Interviewer: The target is the C-terminal concanavalin A-like domain of a beta-xylosidase-type protein from Acidobacteriota, with this sequence: MYQIPMISLQNQNLQNGFLSFKATDSGESVVALRTVSGNYTASTFIKSVSNETVGLSAYSWRGWATGINFDGQKVSVFRRENNKQEIAASADVSASDIYLQMTAKDGEFYQFAYSLDGKNWINLGKPIAAGYIEGARVALTHSGTGKSAKFDWLKIVQN

The starting design is a 65-residue minibinder: MKIYTIRLREQSDGSVRLTIIVREPGRPAEVFTIIASESRIDEETGDPVIWLDKTLDEYEEEARQ

Here is the predicted structure of the unmutated complex.
């Protein structure tokens, strides 16, 4: 791992880019990062979802996560404990593009939302009590045979 | 209120380039880049995971030095 030094955005010609995950035979592909505290709003914009499940979650090892998933026809809030997953809330949403959001309070309570336009957010379910997930990171996830989904950006607002 | 906007791109060698735009009140917007080439193996699935060990502010501070 290495990094390029800080520079002014004005003096940069940023190239458009996205993250595409490879199809998985089993399990899921994950990119996970840490925030400064347990108080934040994370959101992501995902395009071209087809035959695959994409997600934004508070994620730890060994099947401990809570998050929001989208498969192109349904958006679902899940709670996973010891590799056992329960769906806490869901909605039928037929779309190829979606915005997903996770708002964390005190590293304990997670409110999920989705949007089709990035401006009007729809809360899905009640806040999830997931303080039992130690060392949770913000994770982008993918599973399934499709590989057309593109994660355009991930935004983290620190509260 | 500090905002990180992260653009991610998988590179041909399997590493992930993270281009991170930092915005906060009273400062001009700035950008830094992380190339994440190390993976961990998920012990339960065997799948590789891109797993960043430092916090975003730790990476930011390193980029300023």
């Amino acid at each position: 791992m290495y990094q390029i030094p800080m520079i002014s955005l004005q003096n940069q010609n940023l190239q458009n880019g996205f993250l595409s995950f490879k199809a998985t035979d089993s399990g899921e592909s994950v990119v996970a990062l840490r925030t400064v505290s347990g108080n934040y709003t994370a959101s992501t914009f995902i395009k071209s979802v087809s035959n695959e499940t994409v997600g934004l979650s508070a994620y730890s090892w060994r099947g401990w996560a809570t998050g929001i998933n989208f498969d192109g026809q349904k958006v679902s809030v899940f709670r996973r404990e010891n590799n056992k997953q329960e769906i806490a809330a869901s909605a039928d949403v037929s779309a190829s593009d979606i915005y997903l959001q996770m708002t964390a309070k005190d590293g304990e309570f997670y409110q999920f939302a989705y949007s089709l336009d990035g401006k009007n957010w729809i809360n899905l379910g009640k806040p999830i009590a997931a303080g039992y997930i130690e060392g949770a990171r913000v994770a982008l996830t993918h599973s399934g045979t499709g590989k057309s989904a593109k994660f355009d950006w991930l935004k983290i607002v620190q509260n | 209120m500090k905002i990180y906007t992260i653009r991610l791109r998988e590179q041909s060698d399997g590493s992930v380039r993270l281009t991170i735009i930092v915005r906060e009140p009273g400062r001009p917007a700035e950008v830094f880049t992380i190339i994440a080439s190390e993976s961990r193996i998920d012990e339960e699935t065997g799948d590789p995971v891109i797993w960043l060990d430092k916090t975003l502010d730790e990476y930011e501070e390193e980029a300023r030095q």

How does it sit?

Designer: Largely backbone to backbone. Its first strand pairs with the target's Leu154 to Gln158 segment and reaches Phe18 and Leu19. Its third strand follows the target's N-terminus, its fifth runs beside target Val30 to Ala32, and its helix rests near target Met1, Met6 and Val36. All structures and binding outcomes here are computed, not measured.

Interviewer: Does K2I/V22W do anything to predicted binding?

Designer: Yes, it weakens it greatly, so the start remains the incumbent. Ile2 keeps the backbone hydrogen bond to target Gln158, and position 22 has no lasting target contact either way. Farther off, binder Arg9 loses target Gln15 and binder Ala29 loses target Leu9. Contacts at the mutated sites don't explain the drop.

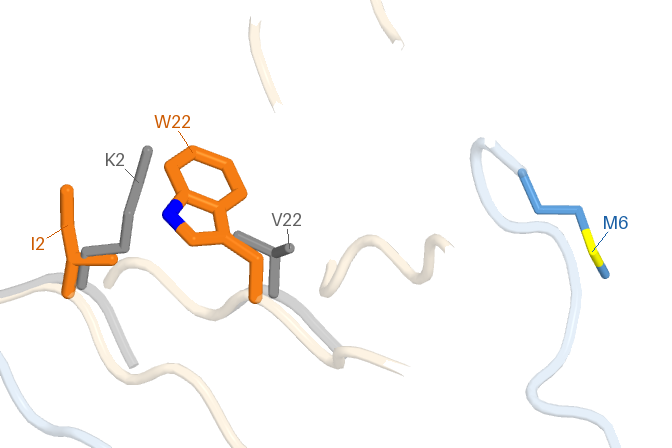
K2I/V22W near target Met6, with old side chains gray, new ones orange and target residues blue. Here and below, any dashes link polar atoms that lie close in one sampled model; the description keeps to bonds found in a majority of the models.

Interviewer: How does D53Q/Y59K compare with the incumbent?

Designer: It matches it closely in predicted affinity and isn't kept. In a binder loop, Gln53 retains the backbone bond to target Arg34 but, being uncharged, forfeits the salt bridge to target Arg137. In the helix, Lys59 trades contact with target Met1 for a backbone bond to target Gln3. The salt bridge looks dispensable, unless new contacts compensate.

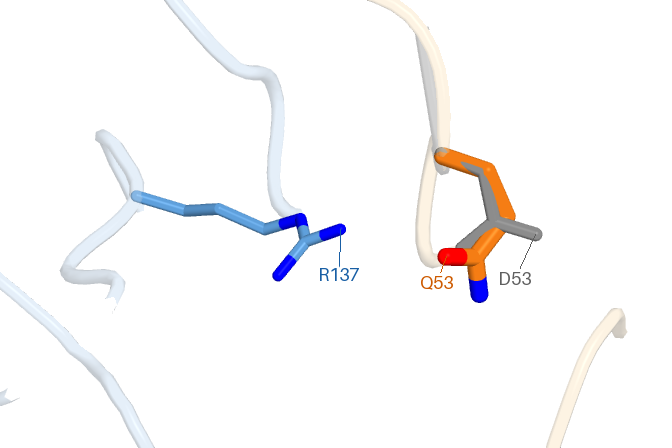
D53Q beside target Arg137.

Interviewer: True or false: with E30W/F32L, the binder is predicted to bind less well than the incumbent.

Designer: True, and the variant is dropped. Glu30 and Phe32, on the third strand, both lie against target Met6. Neither replacement holds that contact, and the binder settles differently. Both mutations are hydrophobic, so I infer that shape matters around this methionine.

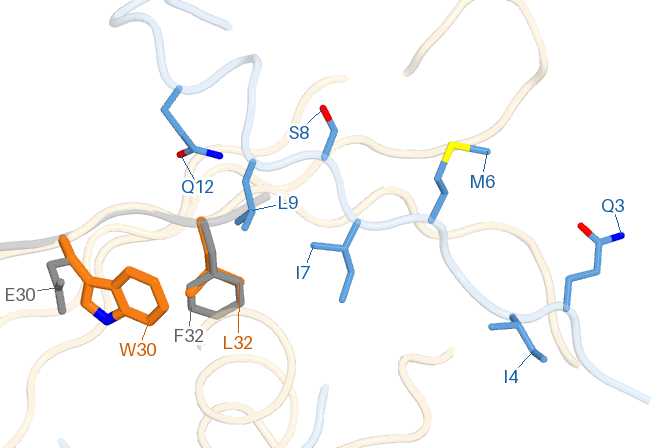
E30W/F32L along the target's N-terminal stretch, including Ile4, Met6 and Ile7.

Interviewer: What's I35S/E60D likely to do to binding?

Designer: Likely diminish it sharply, so it's discarded. Third-strand Ile35 pairs its backbone with target Tyr2 and leans on that residue. Ser35 does neither, Asp60 loses the helix's faint touch on target Met6, and the binder shifts. Small, polar serine is probably a poor partner for an aromatic ring, though its effect isn't isolated.

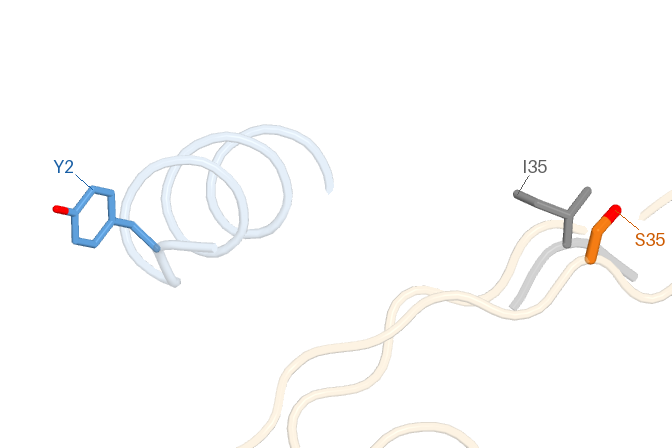
I35S next to target Tyr2.

Interviewer: Does L8I/I34V change binding at all?

Designer: Not really; the prediction is neutral and the incumbent stays. On the first strand, Ile8 holds target Leu19 but gives up target Leu140 and the backbone bond to target Phe18. On the third, Val34 keeps target Met1 and adds Gln3. These conservative hydrophobic swaps seem tolerated together.

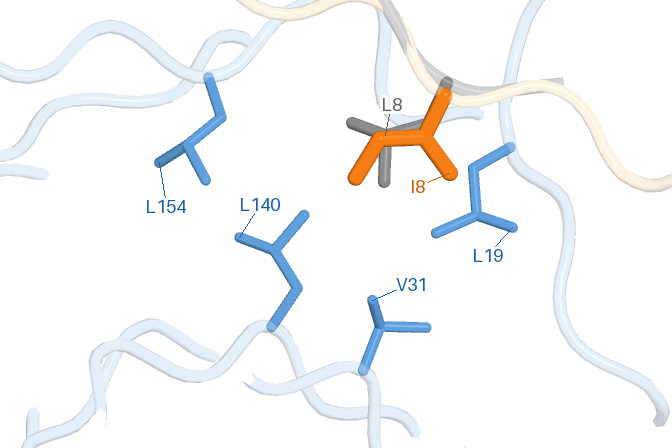
L8I among target Leu19, Val31, Leu140 and Leu154.

Interviewer: Where does M1G/Y4F stand against the incumbent?

Designer: It outperforms it in predicted affinity and becomes the new incumbent. Binder Met1 rests on target Val157, whereas Gly1 only grazes target Gln158. First-strand Phe4 keeps tyrosine's backbone pairing with target Ile156 and its contact with Gln158, so the hydroxyl appears unnecessary. The contacts don't explain the gain, and neither mutation can claim it alone.

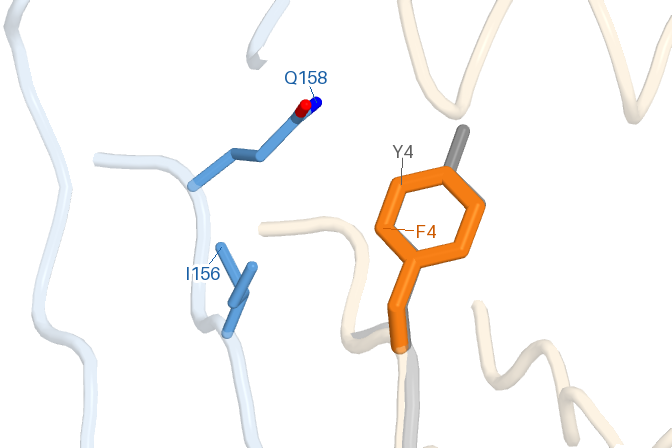
Y4F beside target Ile156 and Gln158.

Interviewer: True or false: L18I/A63Q lowers predicted binding.

Designer: True, by a wide margin, so it's rejected. Ala63, near the helix's end, sits against target Met6 and forms a backbone bond with it. Gln63 loses both, second-strand Ile18 loses a marginal contact with target Leu33, and the binder moves. Glutamine may be too long for so close an approach.

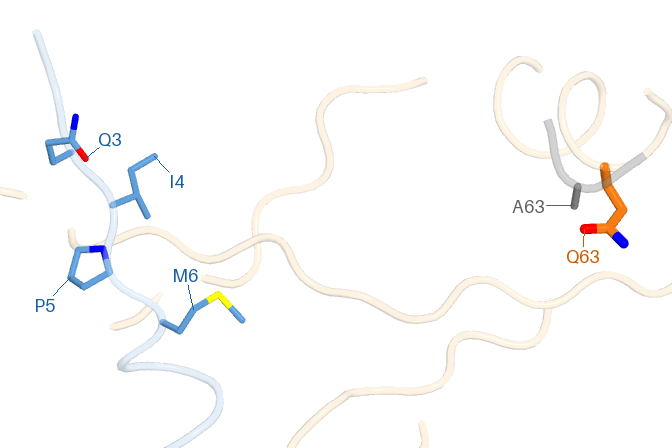
A63Q near target Gln3, Ile4, Pro5 and Met6.

Interviewer: What should we expect from F4H/L8I?

Designer: Likely much weaker binding, and it isn't carried forward. His4 keeps the backbone bond to target Ile156 but no longer rests on Gln158. Ile8 keeps target Leu19, adds Val31 and loses the bond to Phe18. Since L8I was tolerated in an earlier pairing, I suspect the smaller, more polar histidine ring.

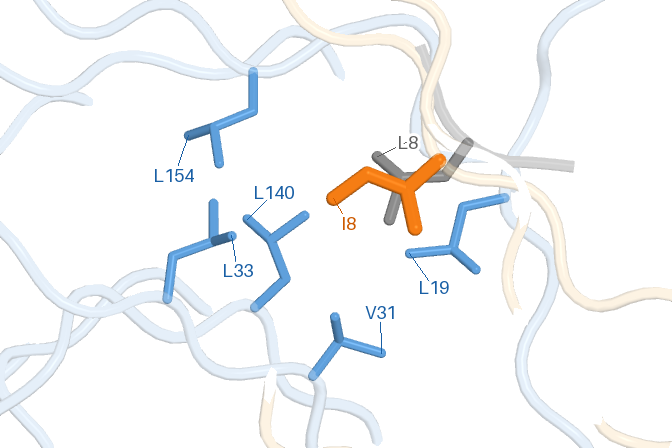
L8I with target Leu19, Val31, Leu33, Leu140 and Leu154.

Interviewer: Does K2L/L56K affect binding?

Designer: Yes, it's predicted to weaken it severely, and the incumbent stands. Binder Lys2 makes a backbone bond with target Gln158, and Leu56, in the helix, makes one with target Arg34. The variant can't be placed reliably, so there are no new contacts to read. Putting a charge where leucine sat could be costly, but position 2 is equally suspect.

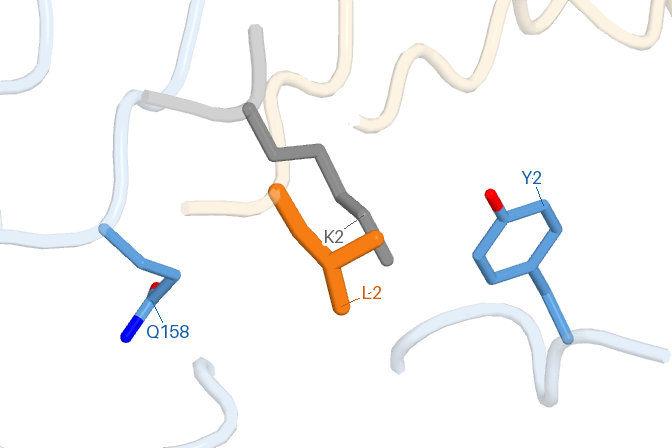
K2L near target Tyr2 and Gln158.

Interviewer: How does I34L/P48K measure up?

Designer: It beats the incumbent in predicted affinity and takes its place. Leu34 keeps target Met1 and adds Gln3. On the fifth strand, Pro48 only skims target Ser29 and Val30, while Lys48 forms backbone bonds with target Glu28 and Val30. Proline lacks an amide hydrogen, so replacing it plausibly lets the strand pairing extend, though the two mutations share the credit. Binder Asp42 and Glu44 also gain contacts with target Arg62, while the Asp53 salt bridge disappears.

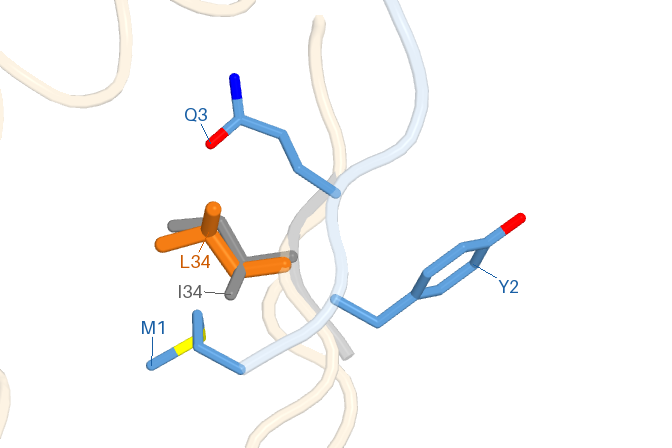
I34L against target Met1, Tyr2 and Gln3.

Interviewer: True or false: L8P/R23E costs predicted affinity.

Designer: False; it's expected to bind about as well, and the incumbent is retained. Pro8 loses the backbone bond to target Phe18, as fits a residue with no amide hydrogen, but still bonds to and touches target Leu19. Second-strand Glu23 gives up only a slight contact with target Leu9. This end of the first strand seems forgiving.

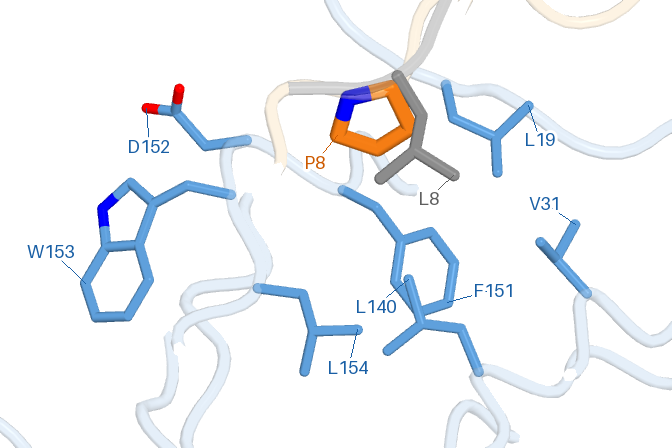
L8P with target Leu19, Val31, Leu140 and Phe151 to Leu154.

Interviewer: What's T5Y/I35F likely to do?

Designer: Likely reduce binding greatly, so it's set aside. First-strand Tyr5 makes fuller contact with target Lys155 than threonine does. But Phe35 loses target Tyr2, and other third-strand residues release target Met6 and Ile7. Serine also lost Tyr2, which suggests position 35 needs isoleucine's shape and that hydrophobicity alone isn't enough.

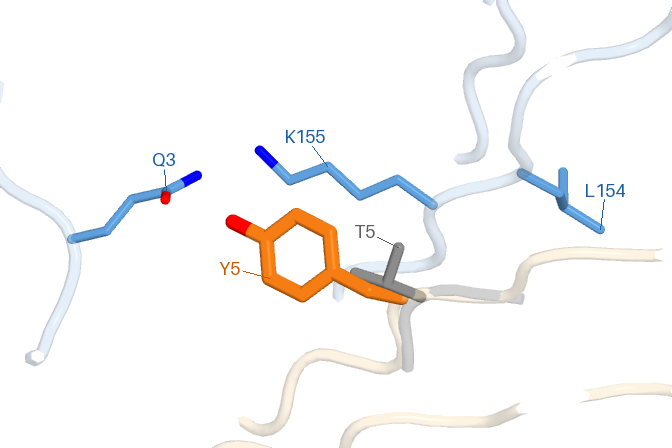
T5Y beside target Gln3, Leu154 and Lys155.

Interviewer: Does F32S/D47N make any difference?

Designer: Yes, predicted binding falls steeply, and the variant is dropped. Fifth-strand Asn47 removes a like-charge pairing with target Glu28, hydrogen-bonds to it and adds contact with target Val30, all apparently favorable. Ser32, however, loses target Met6, as Leu32 did. The missing aromatic ring is the likelier cause.

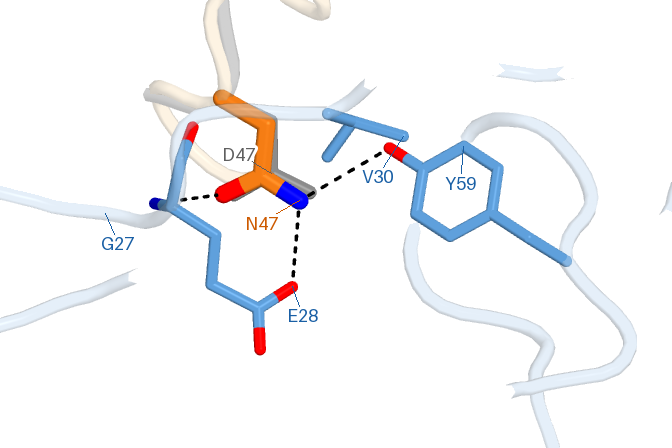
D47N among target Gly27, Glu28, Val30 and Tyr59.

Interviewer: How does F4Y/E62Y compare with the incumbent?

Designer: It falls short in predicted affinity and isn't adopted. Tyr4 makes the same contacts as phenylalanine with target Ile156 and Gln158, while Tyr62, in the helix, loses a faint contact with target Gln3. That explains little. The result fits a preference for Phe4, but the second mutation prevents a firm conclusion.

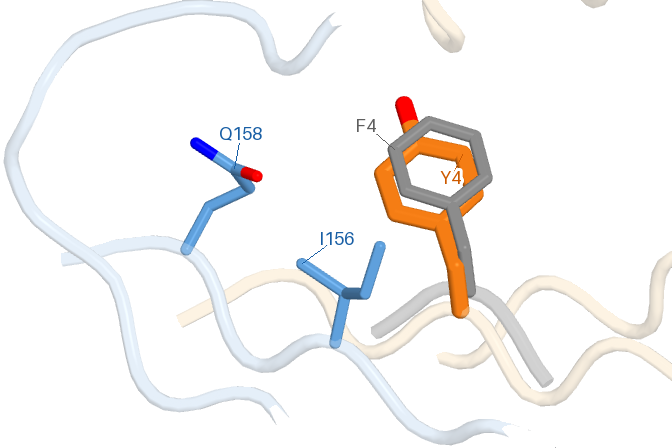
F4Y alongside target Ile156 and Gln158.

Interviewer: True or false: D53E/E60Q is predicted to bind less well.

Designer: False; it comes out about level, so nothing changes hands. The longer Glu53 keeps target Arg34 and restores the salt bridge to target Arg137, while Gln60 loses a glancing contact with target Met6. Binder Ala29 also releases target Leu9. Neither removing nor restoring this salt bridge has visibly moved the prediction.

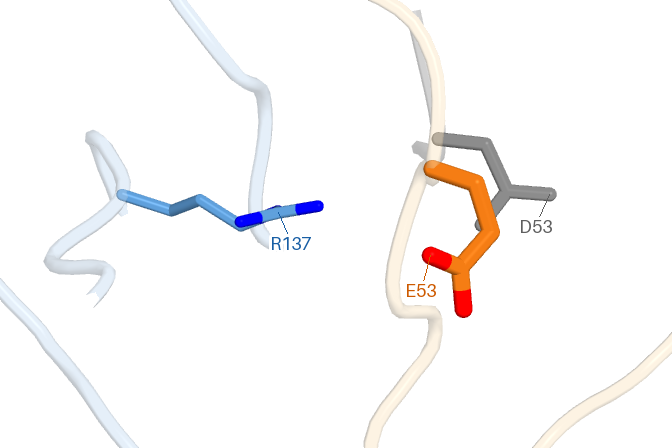
D53E facing target Arg137.

Interviewer: What's the likely effect of T45N/E58Y?

Designer: Likely a large loss of binding, so the incumbent stays. In its loop, Thr45 touches target Arg62 and Asn83, while Asn45 keeps only Arg62. Helix position 58 makes no lasting target contact with either residue. Binder Phe4 and Val16 also lose target Gln158 and Leu19 respectively, but the local changes hardly account for such a drop.

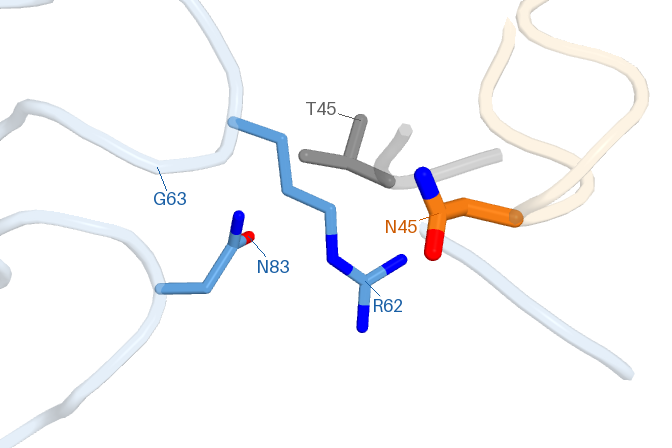
T45N near target Arg62, Gly63 and Asn83.

Interviewer: Does I3V/L8F do anything to binding?

Designer: Not really; it's predicted to be neutral and isn't kept. On the first strand, Val3 preserves isoleucine's contacts with target Lys155 and Val157. The larger Phe8 still touches target Leu19 and reaches Leu140 and Leu154, but loses the backbone bond to Leu19. Covering more of this hydrophobic patch brings no evident net gain.

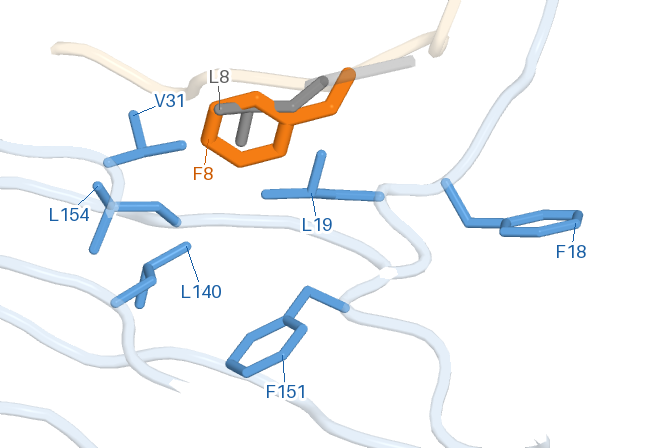
L8F among target Phe18, Leu19, Val31, Leu140, Phe151 and Leu154.

Interviewer: Which design is best overall?

Designer: The one carrying M1G/Y4F/I34L/P48K, predicted to bind far better than the start, with a confidently modelled interface: GKIFTIRLREQSDGSVRLTIIVREPGRPAEVFTLIASESRIDEETGDKVIWLDKTLDEYEEEARQ

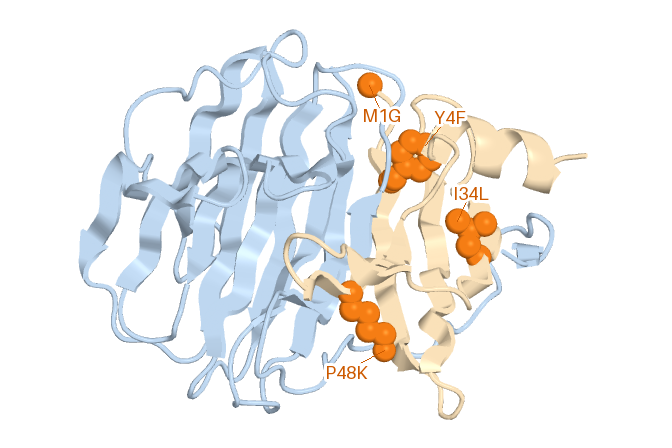
The final complex, with the target pale blue, the binder pale orange and side chains that differ from the start as orange spheres.

Interviewer: So what does this target want from a binder?

Designer: The predictions favor extended backbone pairing backed by well-fitted hydrophobic side chains. Along the target's N-terminus, that means binder Ile35 against Tyr2, Leu34 against Met1, and aromatic Phe32 and small Ala63 around Met6. Along its C-terminal strand, they favor Phe4 by Ile156 and Gln158. Beside target Glu28 and Val30, they favor a residue at 48 that can pair through its backbone, as lysine does. Binder Trp51, lying against target Tyr59, Trp61 and Arg137, is never varied, so its importance is untested.

Position 8 can accept several nonpolar shapes, and the salt bridge from position 53 appears optional. The predictions argue against replacing Phe32 or Ile35, enlarging Ala63 or putting histidine at 4, and they urge caution with hydrophobic replacements for Lys2 or a charge at 56. Because every variant pairs two mutations, each single-position preference remains an inference.